# Side-chain replacements in a nanobody directed at a ribonuclease P protein

The target site on the ribonuclease P protein component from Desulfobacterales poses a problem of mixed chemistry. Lysines and arginines lie among aliphatic and aromatic groups on neighbouring helices and strands, so a binder must accommodate charge and nonpolar surface together. All structures and binding effects described here, however plausible, are computed rather than measured.

Target sequence: MMHPGGERIQKRDKLLKRSKFLYLARYGHSVHNRYFVVAYCSNRFGRPRLGVTVTRKIGGAVVRNRLKRIVREYFRRHRHQIGESRDINVIAKKAAANVSTGQAFAALEYLFGKIREHTD

Starting nanobody (VHH), the initial parent sequence: QVQLQESGGGLVQAGGSLRLSCAASGSTGDINQMGWYRQAPGKQRELVAHSIDDILEIYADSVKGRFTISRDNAKNTVYLQMNSLKPEDTAVYYCNAPQDSGGVPGDRYWGQGTQVTVSS

Folding the sequences together gives this model.
């Protein structure tokens, strides 16, 4: 099946509430590497939803907004491969503050690959 | 395998403080998240606090501002500082660590629990 890569992220594709952090911590799964922690769980919406968490411990606003853009761009290109009905929170670690876009994409691809292998 | 051991519970008067500890042992190299749950008699186990690395701390609304989760990575130990304790904080407190979800999703690692009793 051909995937429609590059589609725009819409509001319904966003995981927006802090209460979902509690839900993901309680019921979710996670994978991690040097740059990111990705928490995820099944949802009932028939589509993947993305949250991006970059705390002030990572860096100033420029650094944080750059990391959010990188993660959102990766999601936009690859969400069709994540499987439907998953809520996902990508959490930047301190090492991500100075990560190149290429390194960040490789790190995310590794983690999202692990999520794709997880069939429940 | 990871083993978790809680300590520091006890009897305390309302308004008092306790500090819980949870030591992790075994194959701890993959643990980057640890949390605290509690279960009062006749109630479901609920998330109290969750720590992701040293970058994100998440709290249940009922304890926010009173409880602080912290971690000592050198000791593979997570702490819960509980201040301004109330009788409704009375529960068995459990430490947990999610299993790495790089493989089959599984149950969390759980400790045996430590009793906290807050008298009025």
């Amino acid at each position: 099946m051909m995937h429609p890569g590059g589609e725009r992220i819409q509001k319904r594709d966003k995981l927006l509430k802090r209460s979902k952090f509690l839900y993901l911590a309680r019921y979710g799964h996670s994978v991690h590497n040097r740059y990111f922690v990705v928490a995820y769980c099944s949802n009932r919406f028939g589509r993947p939803r993305l949250g991006v968490t970059v705390t002030r411990k990572i860096g100033g606003a420029v650094v944080r907004n750059r990391l959010k853009r990188i993660v959102r761009e990766y999601f936009r290109r690859h969400r069709h491969q994540i499987g439907e009905s998953r809520d996902i929170n990508v959490i930047a670690k301190k090492a991500a503050a100075n990560v190149s876009t290429g390194q960040a994409f490789a790190a995310l691809e590794y983690l999202f690959g692990k999520i794709r292998e997880h069939t429940d | 395998q990871v083993q978790l051991q809680e300590s520091g519970g006890g009897l305390v008067q309302a308004g008092g403080s306790l500090r819980l500890s949870c030591a992790a042992s075994g194959s701890t190299g993959d643990i980057n998240q640890m949390g605290w749950y509690r279960q009062a008699p006749g109630k479901q186990r609920e998330l109290v606090a969750h720590s992701i690395d040293d970058i994100l701390e998440i709290y249940a609304d009922s304890v926010k501002g009173r409880f602080t989760i912290s971690r000592d990575n050198a000791k593979n130990t997570v702490y819960l500082q509980m201040n301004s304790l109330k009788p409704e904080d009375t529960a068995v407190y459990y430490c947990n660590a999610p299993q790495d979800s790089g493989g089959v999703p599984g149950d969390r690692y759980w400790g045996q629990g430590t009793q906290v009793t807050v008298s009025s």

Numbering is sequential along each chain, without an antibody scheme. Replacements always refer to the binder.

Initially, binder CDR2 supplies salt bridges from Asp53, Asp54 and Glu57 to target Lys93, Lys94 and Lys57, respectively, alongside nonpolar contacts. CDR1 meets target Ser30 and His32, while CDR3 reaches target Ala25, Arg26, His29 and His118.

## 1. Mutant G103D

For G103D, predicted binding is essentially unchanged from the parent sequence. Gly103 in CDR3 only grazes target His118, and the aspartate finds no lasting partner, so little appears to be gained or lost. The parent sequence is retained.

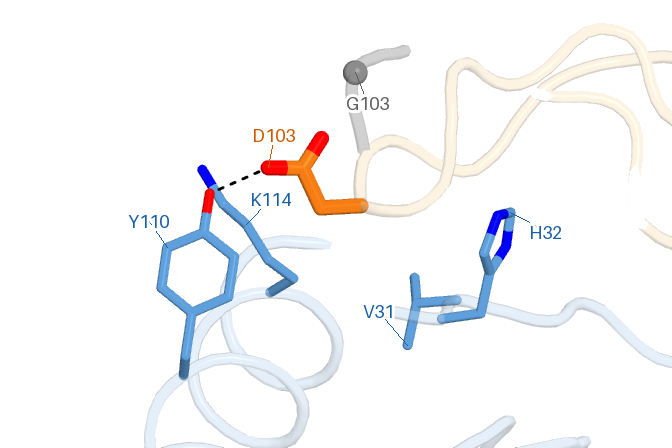
G103D near target Val31, His32 and Lys114, with the old binder overlaid on the new pose; in close-ups, old side chains are gray, new ones orange and target residues blue. In every panel, a dashed line is a polar contact in that particular model; the text goes by what most predictions agree on, which may be fewer bonds.

## 2. Mutant L56E+Y59F+S101V+G103E

Per the model, L56E+Y59F+S101V+G103E probably lowers affinity sharply. No reliable binding arrangement emerges, so the new contacts are unknown. Charge at binder position 56, where leucine skirts target Thr53, Thr55 and Ile91, could be costly, but no single replacement can be blamed. The mutant is discarded.

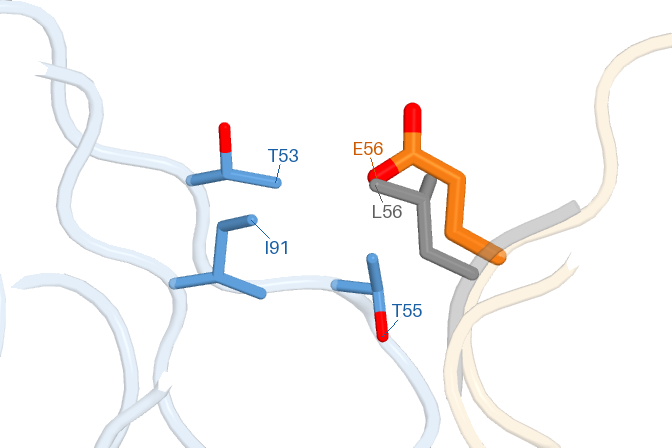
L56E beside target Thr53, Thr55 and Ile91.

## 3. Mutant R108Y

The binder bearing R108Y is predicted to engage the target less tightly than the parent sequence does. Arg108 in CDR3 hydrogen-bonds to the backbone of target Ala25 and Arg26, whereas tyrosine bonds to that of Gly28. A guanidinium group probably suits the carbonyls at this helix end better than a hydroxyl does. Arginine stays.

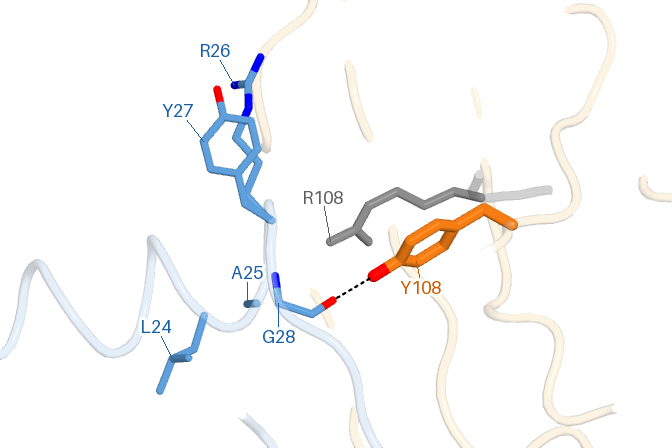
R108Y with target residues Leu24 through Gly28.

## 4. Mutant Q33E+E57D+S101G+P105I

Under Q33E+E57D+S101G+P105I, predicted affinity falls steeply. The complex cannot be modelled with confidence, and the mutant is dropped. The replacements alter binder Gln33, which hydrogen-bonds to target Ser30, shorten the acid paired with target Lys57, and remove the proline resting on target His29 and His118. Their individual effects remain unresolved.

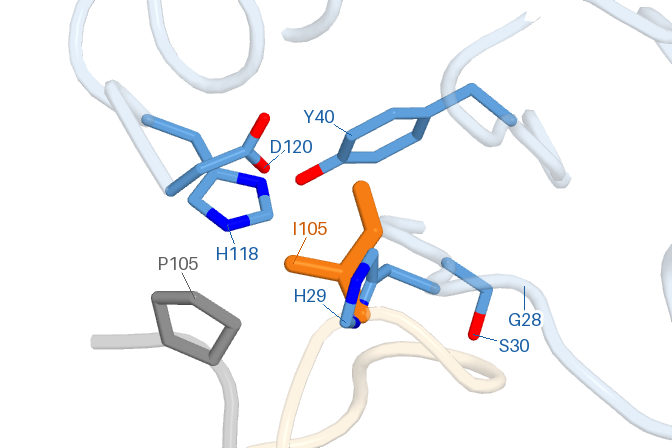
P105I near target His29, Ser30 and His118, with the mutant overlaid on the parent's pose.

## 5. Mutant H50Y

Weaker binding is computed for H50Y. Both histidine and tyrosine at this CDR2 position lie against target Ala25, but in the mutant, binder Ile52 loses contact with target Val37. The larger ring may displace its neighbours without adding useful contact. Histidine is kept.

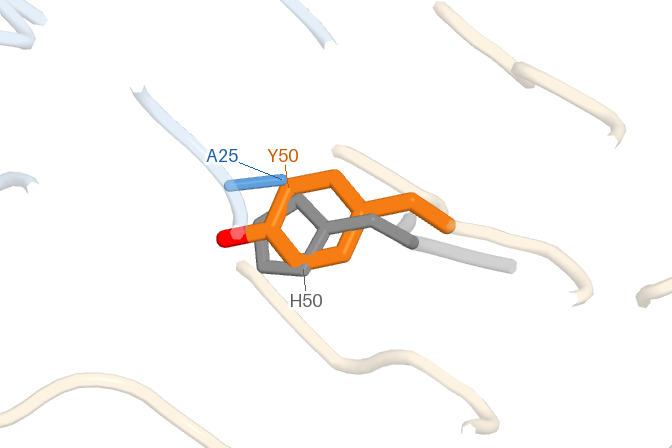
H50Y against target Ala25.

## 6. Mutant I52L

With I52L, predicted binding deteriorates relative to the parent sequence. Leucine preserves this CDR2 residue's contact with target Val37 and adds Ile91, another nonpolar strand residue. The contacts alone do not explain the decline, and the replacement is not adopted.

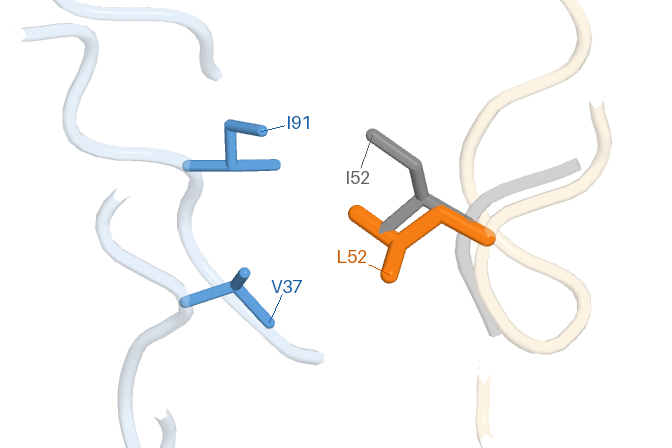
I52L beside target Val37 and Ile91.

## 7. Mutant T28D+D53F+L56I+P105I

The model suggests that T28D+D53F+L56I+P105I has little effect on affinity. Binder Phe53 trades a salt bridge for packing against target His32, Val37 and Lys93. Binder Ile56 meets target Phe21 and Ile91, while Asp28 remains unengaged. In CDR3, Ile105 and Gly103 form main-chain hydrogen bonds with target Ser30 and His32, respectively.

Losses may offset these gains: binder Asn32 leaves target His32, and binder Ile55 and Arg108 lose bonds to target Thr55 and Ala25. The parent sequence stands.

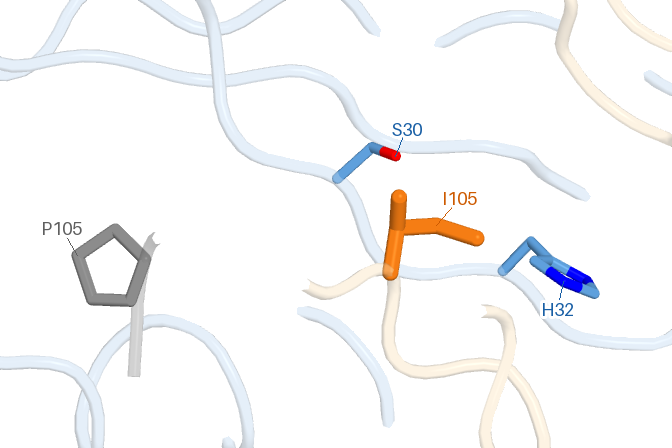
P105I with target Ser30 and His32, the old binder overlaid on the new pose.

## 8. Mutant L56N

The L56N binder is expected to hold the target less tightly than the parent sequence does. Asparagine contacts target Ile91 and hydrogen-bonds to the Ala92 backbone. Although other contacts also appear, binder His50 leaves target Ala25, and the backbones of binder Asp54 and Ile55 lose bonds to target Lys57 and Thr55. The polar group may pull CDR2 out of position. Leucine remains.

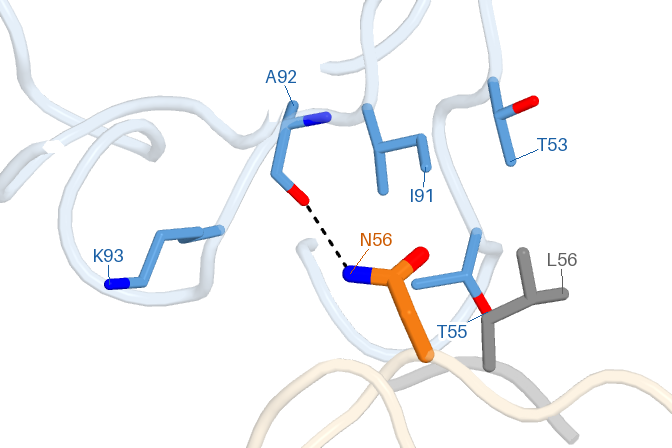
L56N among target Thr53, Thr55, Ile91, Ala92 and Lys93.

## 9. Mutant N32S

Under N32S, predicted affinity holds steady. Serine in CDR1 rests against target His32 just as asparagine does, suggesting that either small polar side chain suffices. The replacement is not carried forward.

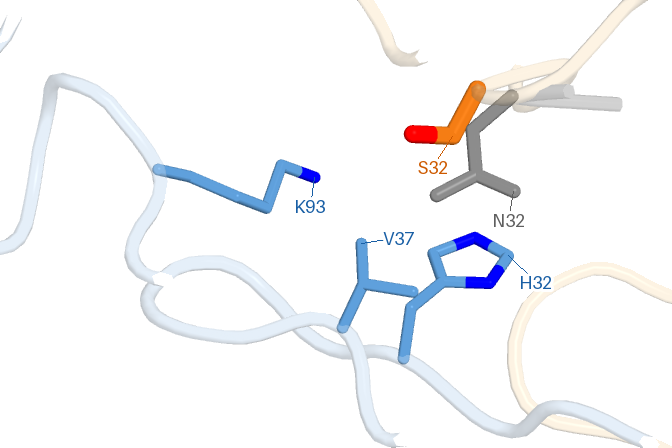
N32S near target His32, Val37 and Lys93.

## 10. Mutant I52M

For I52M, the calculation gives weaker binding. Like leucine, methionine reaches target Ile91 as well as Val37. Both lack isoleucine's β-branch and may be less firmly positioned, although the contacts do not establish this. Isoleucine is retained.

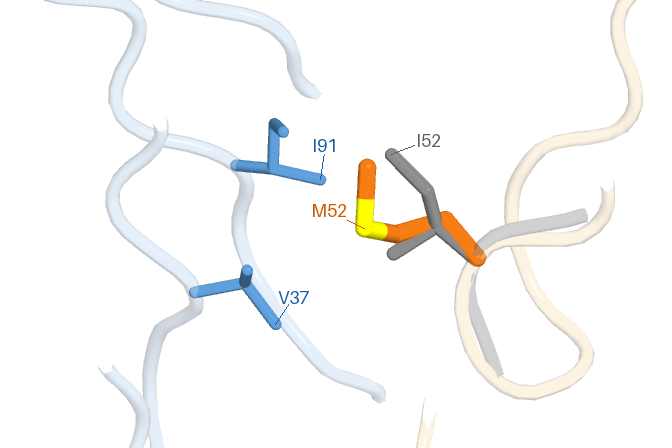
I52M beside target Val37 and Ile91.

## 11. Mutant G102N

With G102N, predicted binding stays about level with the parent sequence. Glycine at this CDR3 position brushes target Val31 and Lys114. Asparagine extends these glancing contacts to target Ser30 and His32 but forms no firm interaction. The parent sequence is unchanged.

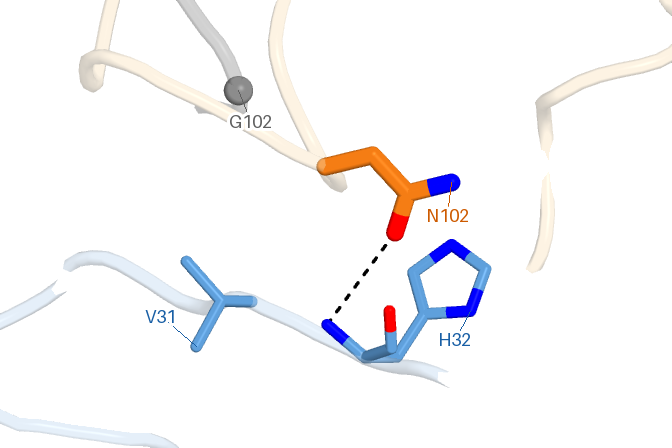
G102N near target Val31 and His32, with the old binder overlaid on the new pose.

## 12. Mutant I52W+D53F+P105I+G106S

According to the model, I52W+D53F+P105I+G106S probably boosts affinity, and it becomes the parent sequence. Binder Trp52 spans target Ala25 and Ile91, while Phe53 gives up the salt bridge to cover target His32, Val37 and Lys93. Binder Ile105 moves from proline's partners to target Ser30 and His32. Unlike proline, it has a backbone NH available for strand-like pairing, and its main chain bonds to target Ser30. Binder Gly103 pairs similarly with target His32, which binder Asn32 no longer touches. Ser106 makes no stable contact.

D53F and P105I also occur in the neutral mutant 7, making the broad indole at position 52 a plausible contributor, but no mutant isolates it.

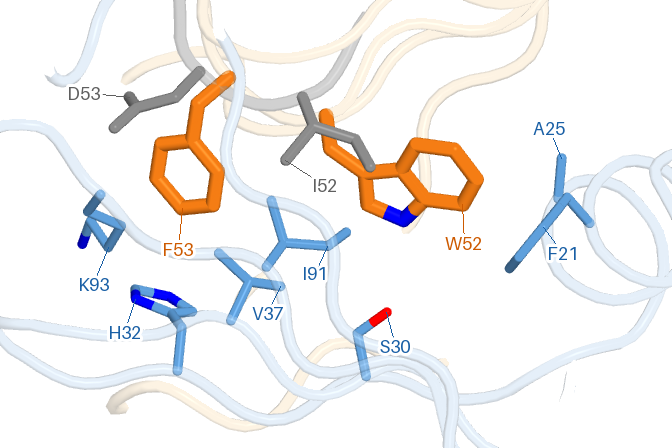
I52W and D53F among target Phe21, Ala25, His32, Val37, Ile91 and Lys93.

## 13. Mutant D54G

The binder bearing D54G is predicted to engage the target more tightly than the new parent sequence does, and it takes over that role. Glycine forfeits the salt bridge to target Lys94 but keeps the backbone bond to target Lys57. Binder Trp52 gains contacts with target Leu24 and Ala39, while framework Arg45 loses its bond to target Arg26. Glycine's conformational freedom may let CDR2 seat the indole more fully, outweighing the lost ion pair.

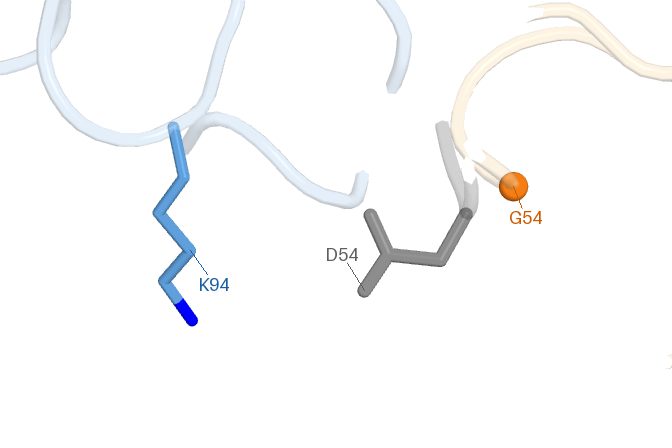
D54G near target Lys94.

## 14. Mutant G102E

Under G102E, predicted affinity drops greatly. Binder Gly102 has no steady partner in this parent, whereas glutamate presses against target His32 and Asn33. Binder Tyr37 gains a bond to the target Ala25 backbone, but Asp100 and Ile105 lose packing against target His32 and Ser30, respectively. Since asparagine is tolerated in the earlier parent, glutamate's length or charge, or the repositioned CDR3, may be responsible. Glycine stays.

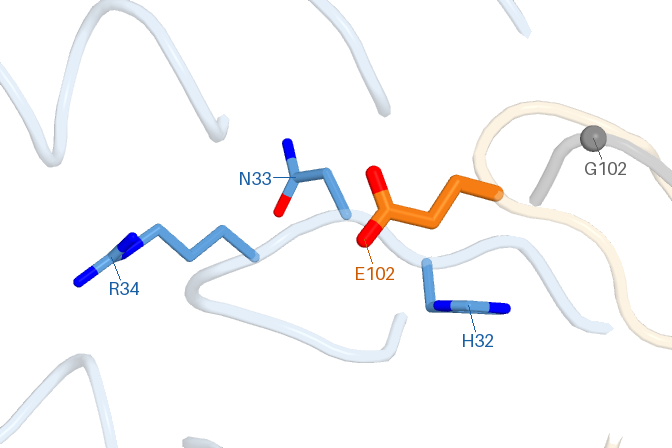
G102E beside target His32, Asn33 and Arg34.

## 15. Mutant I55L+D100E+V104L+I105L

Reduced binding is computed for I55L+D100E+V104L+I105L. Binder Leu55 adds target Ile91 to its Lys93 contact, but Glu100 loses aspartate's hold on target His32. Binder Leu104 shifts from target Val31 to His29, and Leu105 from Ser30 and His32 to Tyr27. Both main-chain bonds to the target strand disappear, as do contacts from binder Phe53 to target Lys93 and Arg108 to target Arg26. CDR3 seems to slip out of register, though no one replacement can be singled out. The mutant is set aside.

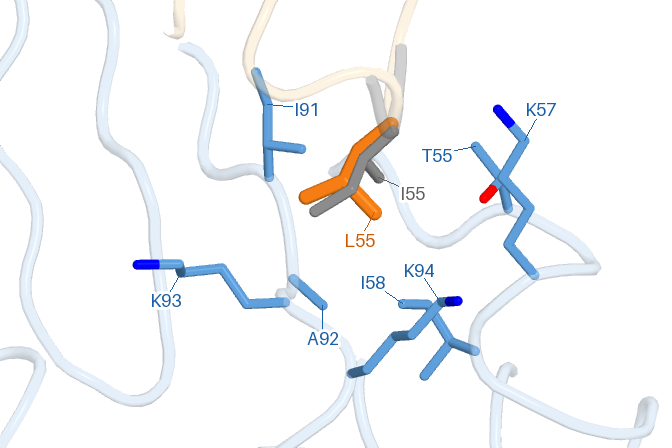
I55L among target Thr55, Lys57, Ile91, Lys93 and Lys94.

## 16. Mutant S101R

With S101R, predicted binding remains much like that of the parent sequence. Neither side chain engages the target consistently, which may explain why CDR3 tolerates the added charge. Binder Arg45 regains its bond to target Arg26 without evident benefit. Serine is kept.

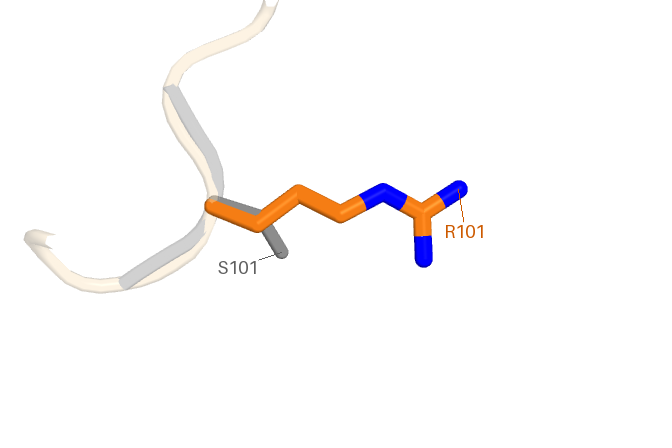
S101R, with no target residue near enough to be drawn.

## 17. Mutant W52R+D100S+V104T+D107R

Per the model, W52R+D100S+V104T+D107R probably lowers affinity severely. Binder Arg52 only skims the nonpolar patch that tryptophan covers, and Thr104 loosens contact with target Val31. Binder Ser100 bonds to target His32 through the backbone, while Arg107 is unengaged. Binder Ser106 replaces Ile105 in pairing with target Ser30, and framework Leu47 leaves target Leu22. Lost hydrophobic packing plausibly outweighs the new hydrogen bonds, but the four effects are confounded. The parent sequence is retained.

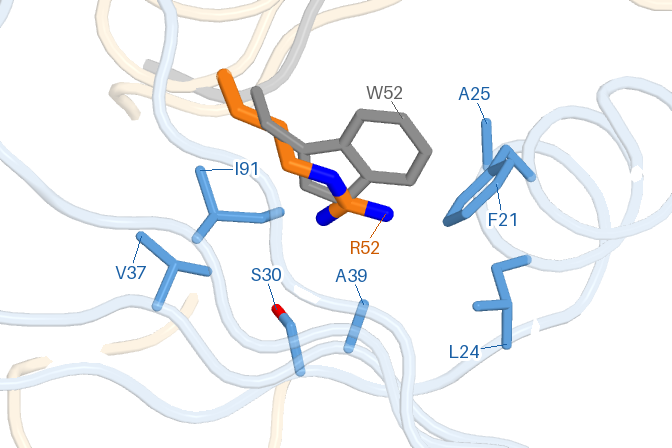
W52R facing target Phe21, Leu24, Ala25, Val37, Ala39 and Ile91.

## 18. Mutant V104T

The V104T binder is predicted to engage the target far less tightly than the parent sequence does. Valine packs against target Val31, whereas threonine merely grazes target His29. Binder Trp52, Asp100 and Ile105 also lose packing against target Leu24, His32 and Ser30, respectively. Because the two side chains are similar in shape, exchanging a methyl for a hydroxyl probably removes a hydrophobic anchor for CDR3. Valine remains.

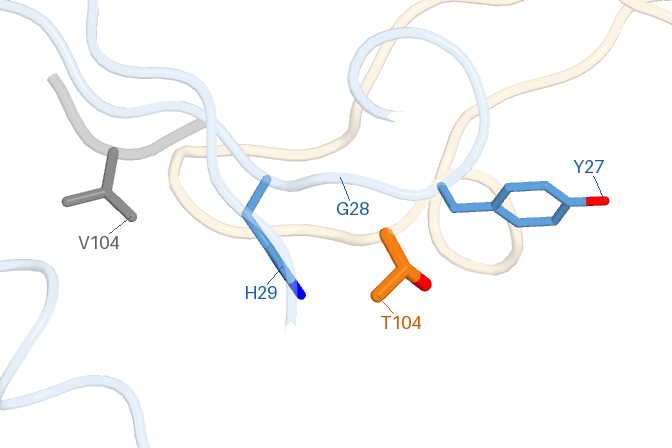
V104T near target Tyr27, Gly28 and His29, with the old binder overlaid on the new pose.

## Final design and requirements of the site

The best design is mutant 13, carrying I52W+D53F+D54G+P105I+G106S. Its interface is modelled with confidence, and its predicted binding is far stronger than that of the starting nanobody.

Final sequence: QVQLQESGGGLVQAGGSLRLSCAASGSTGDINQMGWYRQAPGKQRELVAHSWFGILEIYADSVKGRFTISRDNAKNTVYLQMNSLKPEDTAVYYCNAPQDSGGVISDRYWGQGTQVTVSS

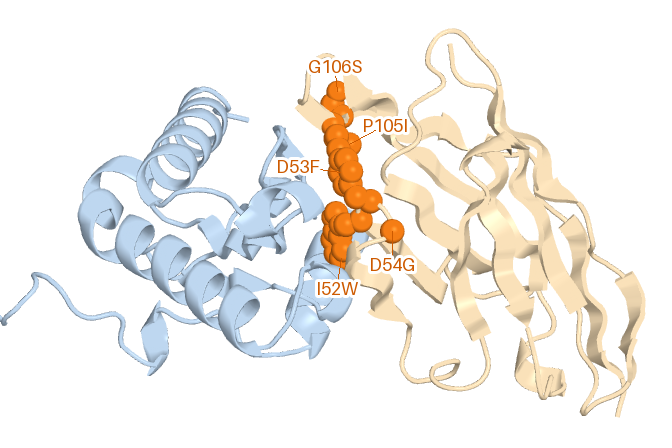
The final complex, with the target pale blue, the binder pale orange and side chains that differ from the start shown as orange spheres.

In CDR2, the predictions favor aromatic residues at 52 and 53 beside a flexible Gly54. Binder Trp52 covers target Leu24, Ala25, Ala39 and Ile91, and Phe53 covers target His32, Val37 and Lys93, although neither is tested alone. Binder His50 and nonpolar Leu56 support this surface, while Leu47 and Ile58 meet target Leu22. Salt bridges persist from binder Glu57 to target Lys57 and from Asp61 to target Arg18, but not every target lysine needs an acidic partner.

In CDR3, the predictions favor main-chain pairing of Gly103 and Ile105 with target His32 and Ser30, hydrophobic Val104 against target Val31, and Arg108 at the helix end, with Asp100 bonding to target His32. Binder position 101 tolerates arginine, and position 32 tolerates serine in the starting design.

The predictions argue against threonine at 104, glutamate at 102, asparagine at 56, tyrosine at 50 or 108, and leucine or methionine at 52. Overall, they favor nonpolar coverage that leaves the backbone hydrogen bonds of CDR2 and CDR3 in register.